Designing a small helical binder for a bacterial cytochrome

A cysteine lies at the heart of the site on this target, a c-type cytochrome from Alloalcanivorax marinus. It belongs to the CXXCH motif, through which such proteins attach their heme. The binder is a 93-residue miniprotein. All structures and binding effects here are computed, and none has been checked by experiment.

Target sequence: MARALPDTLPALTADADTLDRGRDLYNDNCGICHGFSALGGGVVPDLRYLDEQGHQAFPAIVAGLYADKGMPSFAGDLSLEQVKAIHKYLIKRTGDLRRELQSAP

Starting binder: MSAEERVRRMERLLRRYRRLLREYRRGDAEELRRRIEEFIEEMEEILGPFLAGRKFIEMLRVMIRLARSEGEIERFARHVLWFMENVAEFLRR

Modelled complex:
């Protein structure tokens, strides 16, 4: 069964500089595991498909909520502002995917 | 170690890992686990200077411990290849 994108996303309130920083931070910190540009690899989640609870818990997840399942903690390594920039980039990537799927023949 | 040397070492590891998967025979899952743990140690030597590298090594160690059945070990082993390709790309950035 095809994986559904969430019906709603958190509001994206970010300028281009914040999105550029978020992309660079994502690729520098998350890309080895989650795929560069958020393209996922099967064993770990494709972050373009975060559901509502994943978005609500995003800072906690990055801070180690699932460390015992293999998602390491970045607490003390990334600032809250850096985590927010990464999160905004991921919201953008879900929106990009949604638009791509809606415009595909 | 230079950036170029790190990339060369990682590419040699990737070739060795591809060979491991080609030669793997069902029934040898505990040997496969042992070999993956050796590859994790070799990658740690290359990646230790990088925050993202250290987090990646941490993830692999948790995930290999959580893989209990022969099928789980085999599935994880196949995904390690994709991760190693991402590591090579990371080192080239």

The cysteine is target C33, and binder helices 3 and 4 meet the surface around it. Each mutant is built on the current lead, initially the starting binder, and replaces it only if predicted to bind better.

Would K55->F/F56->W tighten or loosen the grip on the target? Prediction: loosen it greatly. In helix 3, binder K55 rests on target P72 and F74, hydrogen-bonds to the S73 backbone and forms a salt bridge with D77. Binder F56 lies against target I32 and C33. The mutant cannot be placed reliably on the target, so its contacts are unknown. Lost charge or added bulk could be responsible.

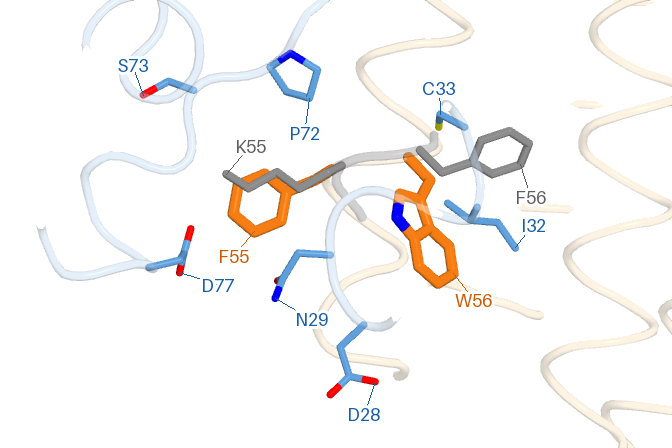
K55->F/F56->W near target I32, C33, P72 and D77, with old side chains gray, new ones orange and target residues blue. Dashes in these pictures mark polar contacts in a single prediction; the text goes by what most predictions agree on, which may be fewer bonds.

Suppose F83->L is introduced into helix 4. What happens to binding? Prediction: probably little. Binder F83 sits against target C33 and V44, whereas leucine only grazes these and I32. A somewhat smaller hydrophobic side chain appears to be enough here.

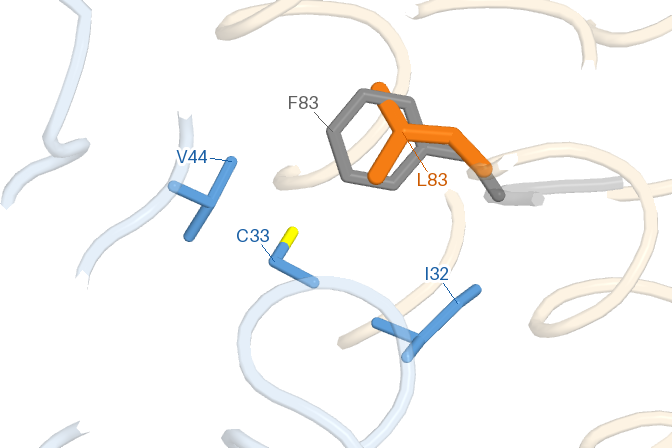
F83->L beside target I32, C33 and V44.

Which way does affinity move with W82->Q/F83->L? Prediction: it stays about level. Binder W82 covers target C33, G35 and G40, while glutamine just brushes G41 and G42. Binder L83 again makes only light contact. The broad tryptophan ring looks important, yet seems dispensable in this setting.

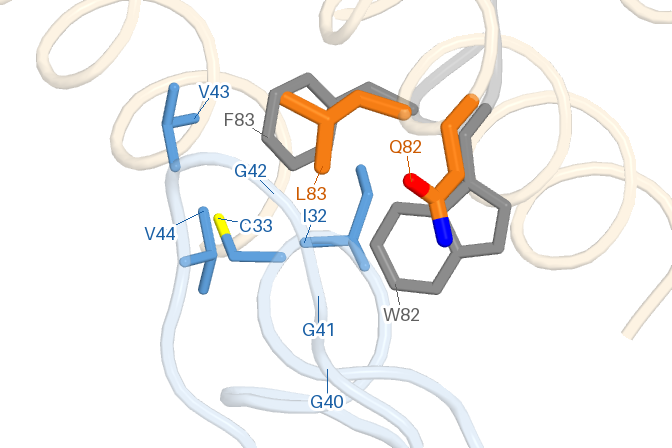
W82->Q/F83->L with target I32, C33 and G40 through V44.

Would N86->F strengthen or weaken the hold? Prediction: likely neither. Binder N86, in helix 4, hydrogen-bonds to the backbone of target I32 and touches I32 and F36. Phenylalanine gives up that bond and lies against target I32, C33 and G35. Its nonpolar surface may make up for the loss.

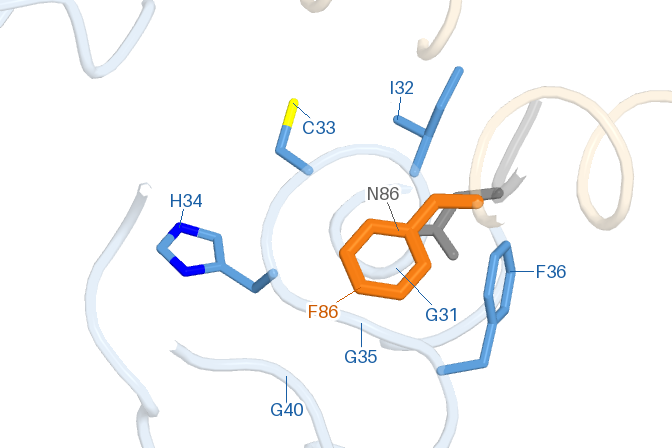
N86->F among target I32, C33, G35 and F36.

Suppose the binder receives L51->I/E89->W. How does binding respond? Prediction: probably hardly at all. Binder position 51 still touches target D77, and position 89 still touches target F36. Binder R93 trades its contact with target F36 for a salt bridge to D28, with no evident net benefit.

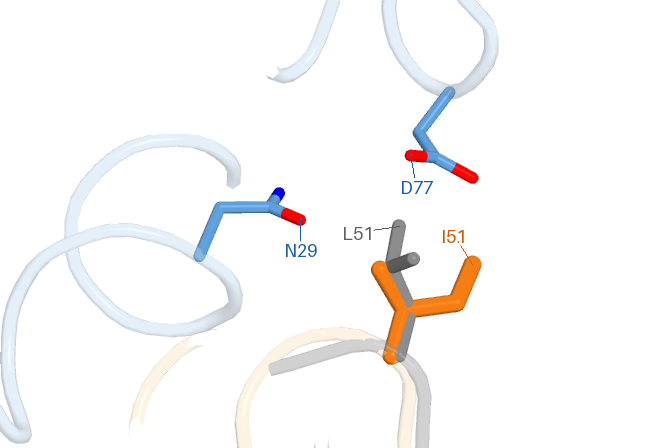
L51->I near target N29 and D77.

Where does affinity go with H79->F/F83->V? Prediction: sharply downward. Binder H79, in helix 4, meets target G42 and V43, while phenylalanine meets V43 and V44. At binder position 83, valine reaches only target I32, leaving C33 and V44. Since leucine is tolerated, valine may be too short or, being branched near the backbone, awkward in a helix. The change at 79 could equally be responsible.

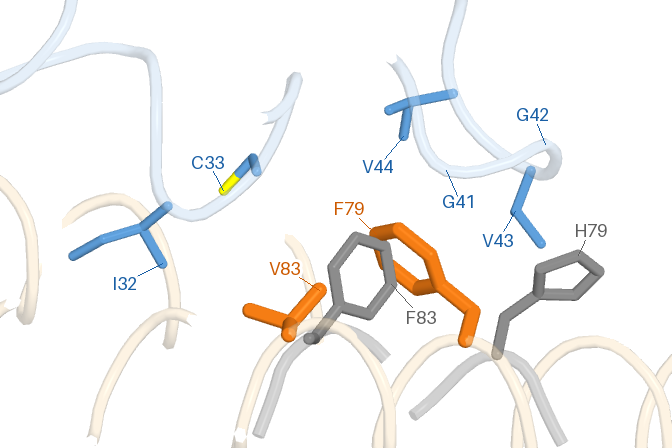
H79->F/F83->V with target I32, C33, G42, V43 and V44.

Would N86->L/R93->L tighten or loosen the grip? Prediction: loosen it severely. These substitutions remove binder N86's hydrogen bond and the terminal R93, which lies on target N27 and F36. No dependable bound arrangement emerges. Phenylalanine at 86 does without the same bond, so its loss alone is an unlikely explanation.

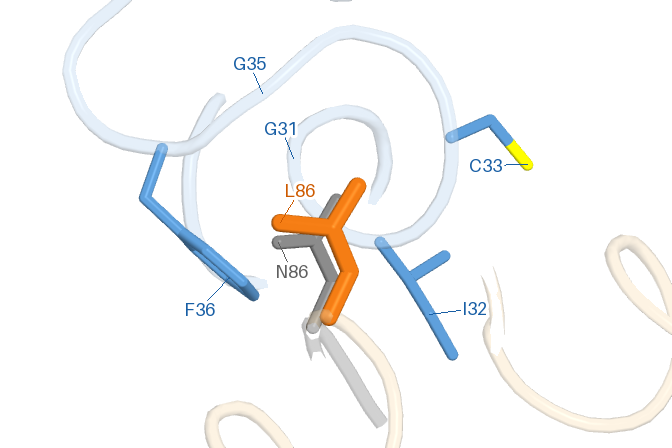
N86->L beside target I32, C33 and F36.

Suppose V62->A/F90->M is introduced. What becomes of binding? Prediction: it probably weakens. Binder V62, in helix 3, rests on target G70, which alanine scarcely reaches. Methionine at 90, in helix 4, keeps phenylalanine's contact with target I32 and adds F36. Binder A52 loses target N29, and binder M59 shifts from target G70 to P72. Thinner coverage of G70 or loss of the rigid ring might explain the decline.

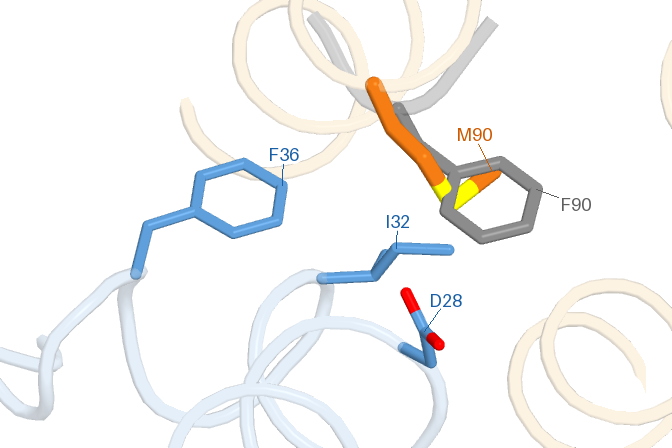
F90->M near target D28, I32 and F36.

Which direction does affinity take with M63->H/S69->E? Prediction: upward. In helix 3, binder M63 touches target V43, whereas histidine spans both V43 and G70. Binder position 69 is in a loop and has no lasting target contact before or after. Binder F76 also gains target V43, and binder M59 moves from target G70 to P72. A ring bridging two target loops is a plausible cause, although neither substitution is tested alone. This mutant becomes the current lead.

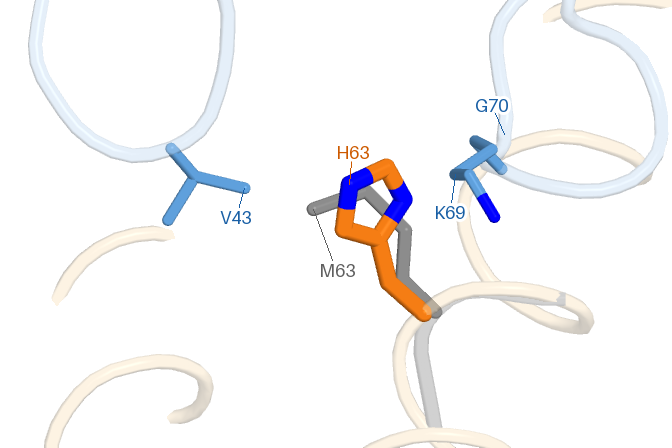
M63->H with target V43, K69 and G70.

Would L51->V firm up or relax the hold? Prediction: likely neither. Valine touches target D77 just as binder L51 does. With isoleucine also tolerated, this helix 3 position seems indifferent to the exact shape of its aliphatic side chain.

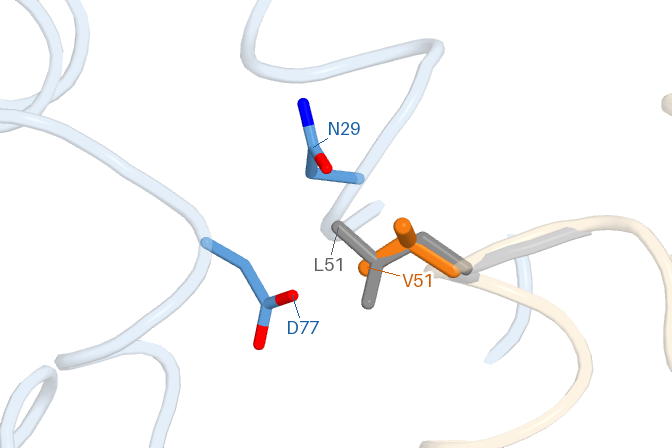
L51->V near target N29 and D77.

Suppose the current lead takes K55->L. What happens to binding? Prediction: it probably weakens a great deal. Leucine preserves the contacts with target P72 and F74 but can form neither the S73 hydrogen bond nor the D77 salt bridge. Binder L66 also loses target K69. This single substitution suggests that lysine's charged tip supplies something its hydrocarbon stem cannot.

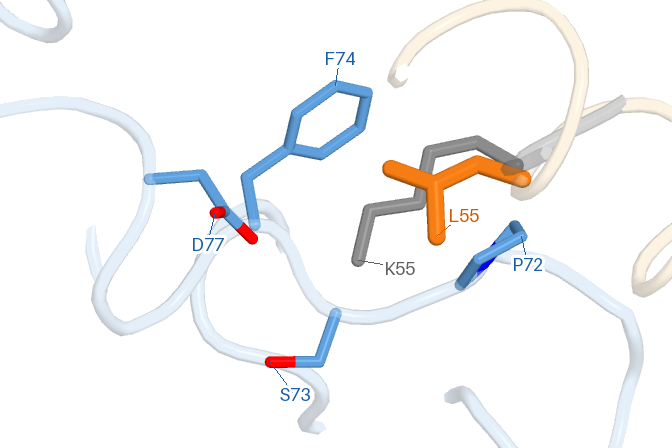
K55->L with target P72, S73, F74 and D77.

Which way does affinity shift with K55->R/N86->Q? Prediction: downward. Arginine retains all of lysine's contacts, including the salt bridge. Glutamine stays against target I32 and F36 but loses the backbone hydrogen bond, and binder L66 loses target K69. Since N86->F drops that bond at no apparent cost, the contacts do not settle which substitution matters.

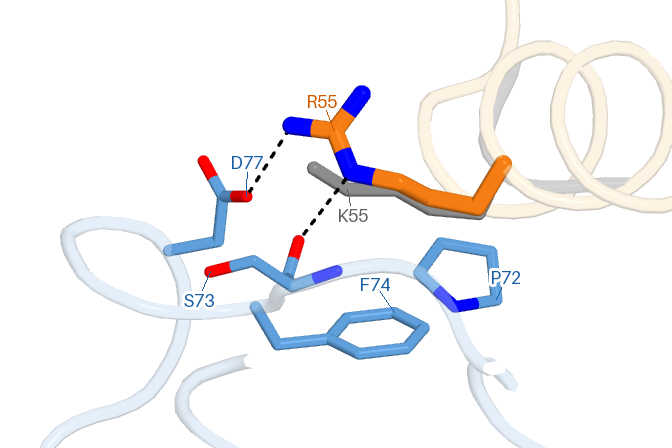
K55->R with target P72, S73, F74 and D77.

Would V87->A tighten or loosen the grip? Prediction: tighten it. Binder V87, in helix 4, only skims target I32, yet the smaller alanine settles against it. Alanine favors helices and may let this one sit more comfortably on the target. The predicted gain comes even though binder F83 loses target C33 and binder N86 loses target F36. The substitution joins the current lead.

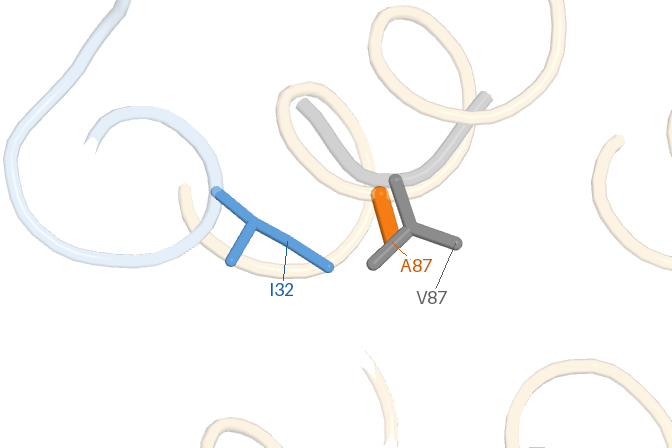
V87->A beside target I32.

Suppose F56->L/W82->F is introduced. How does binding fare? Prediction: it probably weakens. Leucine at 56 still meets target I32 and C33. Binder W82 now covers target C33, H34, G35 and G40, while phenylalanine merely brushes C33 and G41. Binder A87 loses target I32, among other shifts. The earlier tolerance of glutamine at 82 casts some suspicion on F56->L, but that was in a different background.

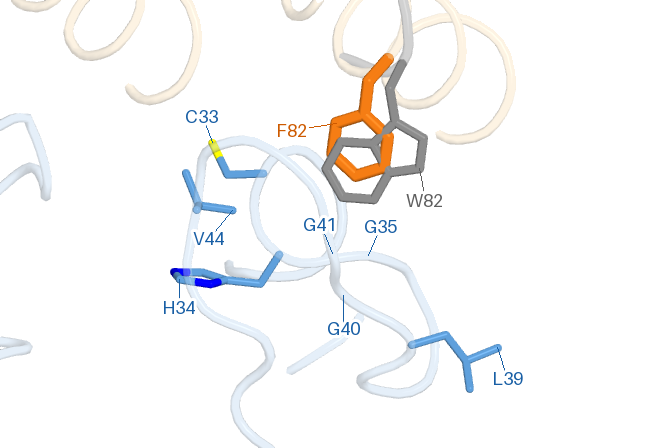
W82->F near target C33, H34, G35, G40 and G41.

Where does affinity move with E58->P? Prediction: steeply downward. Binder E58 leans on target P72, and proline keeps no consistent target contact. Binder M59 loses target P72 too, and binder L66 loses target K69. Proline lacks the backbone hydrogen that a helix needs, so it probably distorts helix 3.

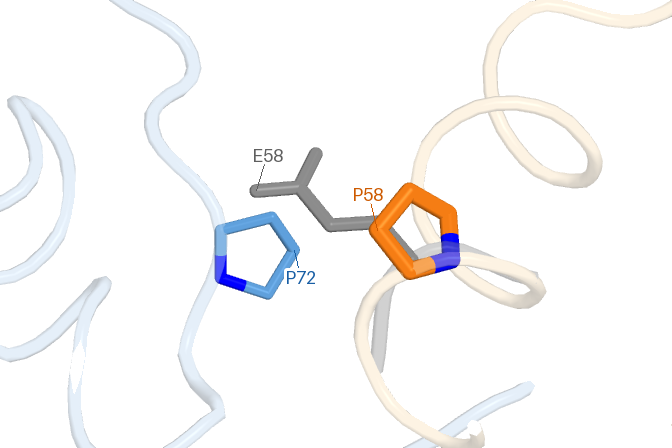
E58->P beside target P72.

Would K55->Y strengthen or weaken the hold? Prediction: weaken it greatly. Tyrosine keeps the contacts with target P72 and F74 and the bond to the S73 backbone, but offers D77 a neutral hydrogen bond in place of a salt bridge. Binder M59 loses target P72, and binder A87 loses target I32. Together with the leucine result, this suggests that positive charge matters here.

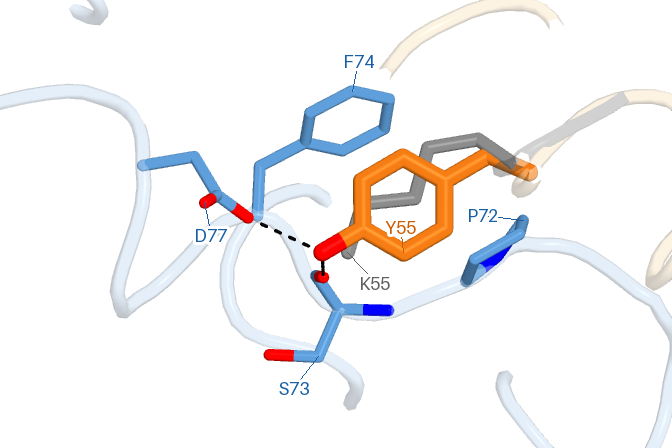
K55->Y with target P72, S73, F74 and D77.

The best design carries M63->H/S69->E/V87->A. It is predicted to bind far better than the starting binder, and its interface is modelled with confidence.

Final binder: MSAEERVRRMERLLRRYRRLLREYRRGDAEELRRRIEEFIEEMEEILGPFLAGRKFIEMLRVHIRLAREEGEIERFARHVLWFMENAAEFLRR

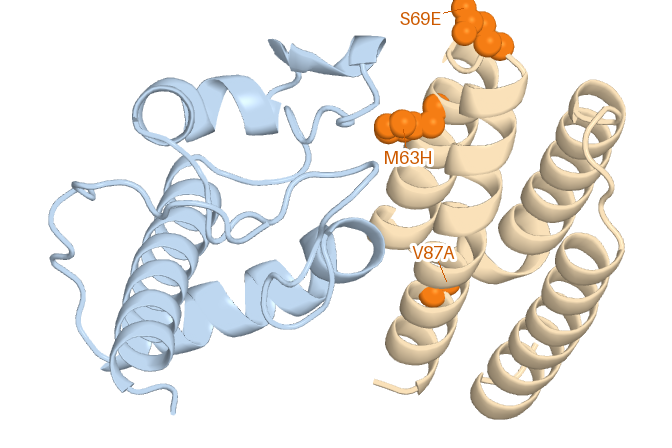
The final complex, with the target pale blue, the binder pale orange and the side chains changed from the start as orange spheres.

What does this target want? The predictions favor lysine at binder position 55, lying across target P72 and F74 while its tip engages S73 and D77. They favor a small alanine at 87 against target I32, and histidine at 63 between target V43 and G70, with the caveat that it arrives together with E69. Binder F56, M59 and F90 provide hydrophobic cover for target I32 and C33. Keeping F56, V62, H79, F90 and R93 is prudent, though each is changed only in a pair.

There appears to be more freedom elsewhere on the binder: isoleucine or valine at 51, glutamine at 82, leucine at 83, phenylalanine at 86 and tryptophan at 89 all occur in mutants with little predicted change. The predictions argue most clearly against an uncharged side chain at 55 and a proline at 58 within helix 3.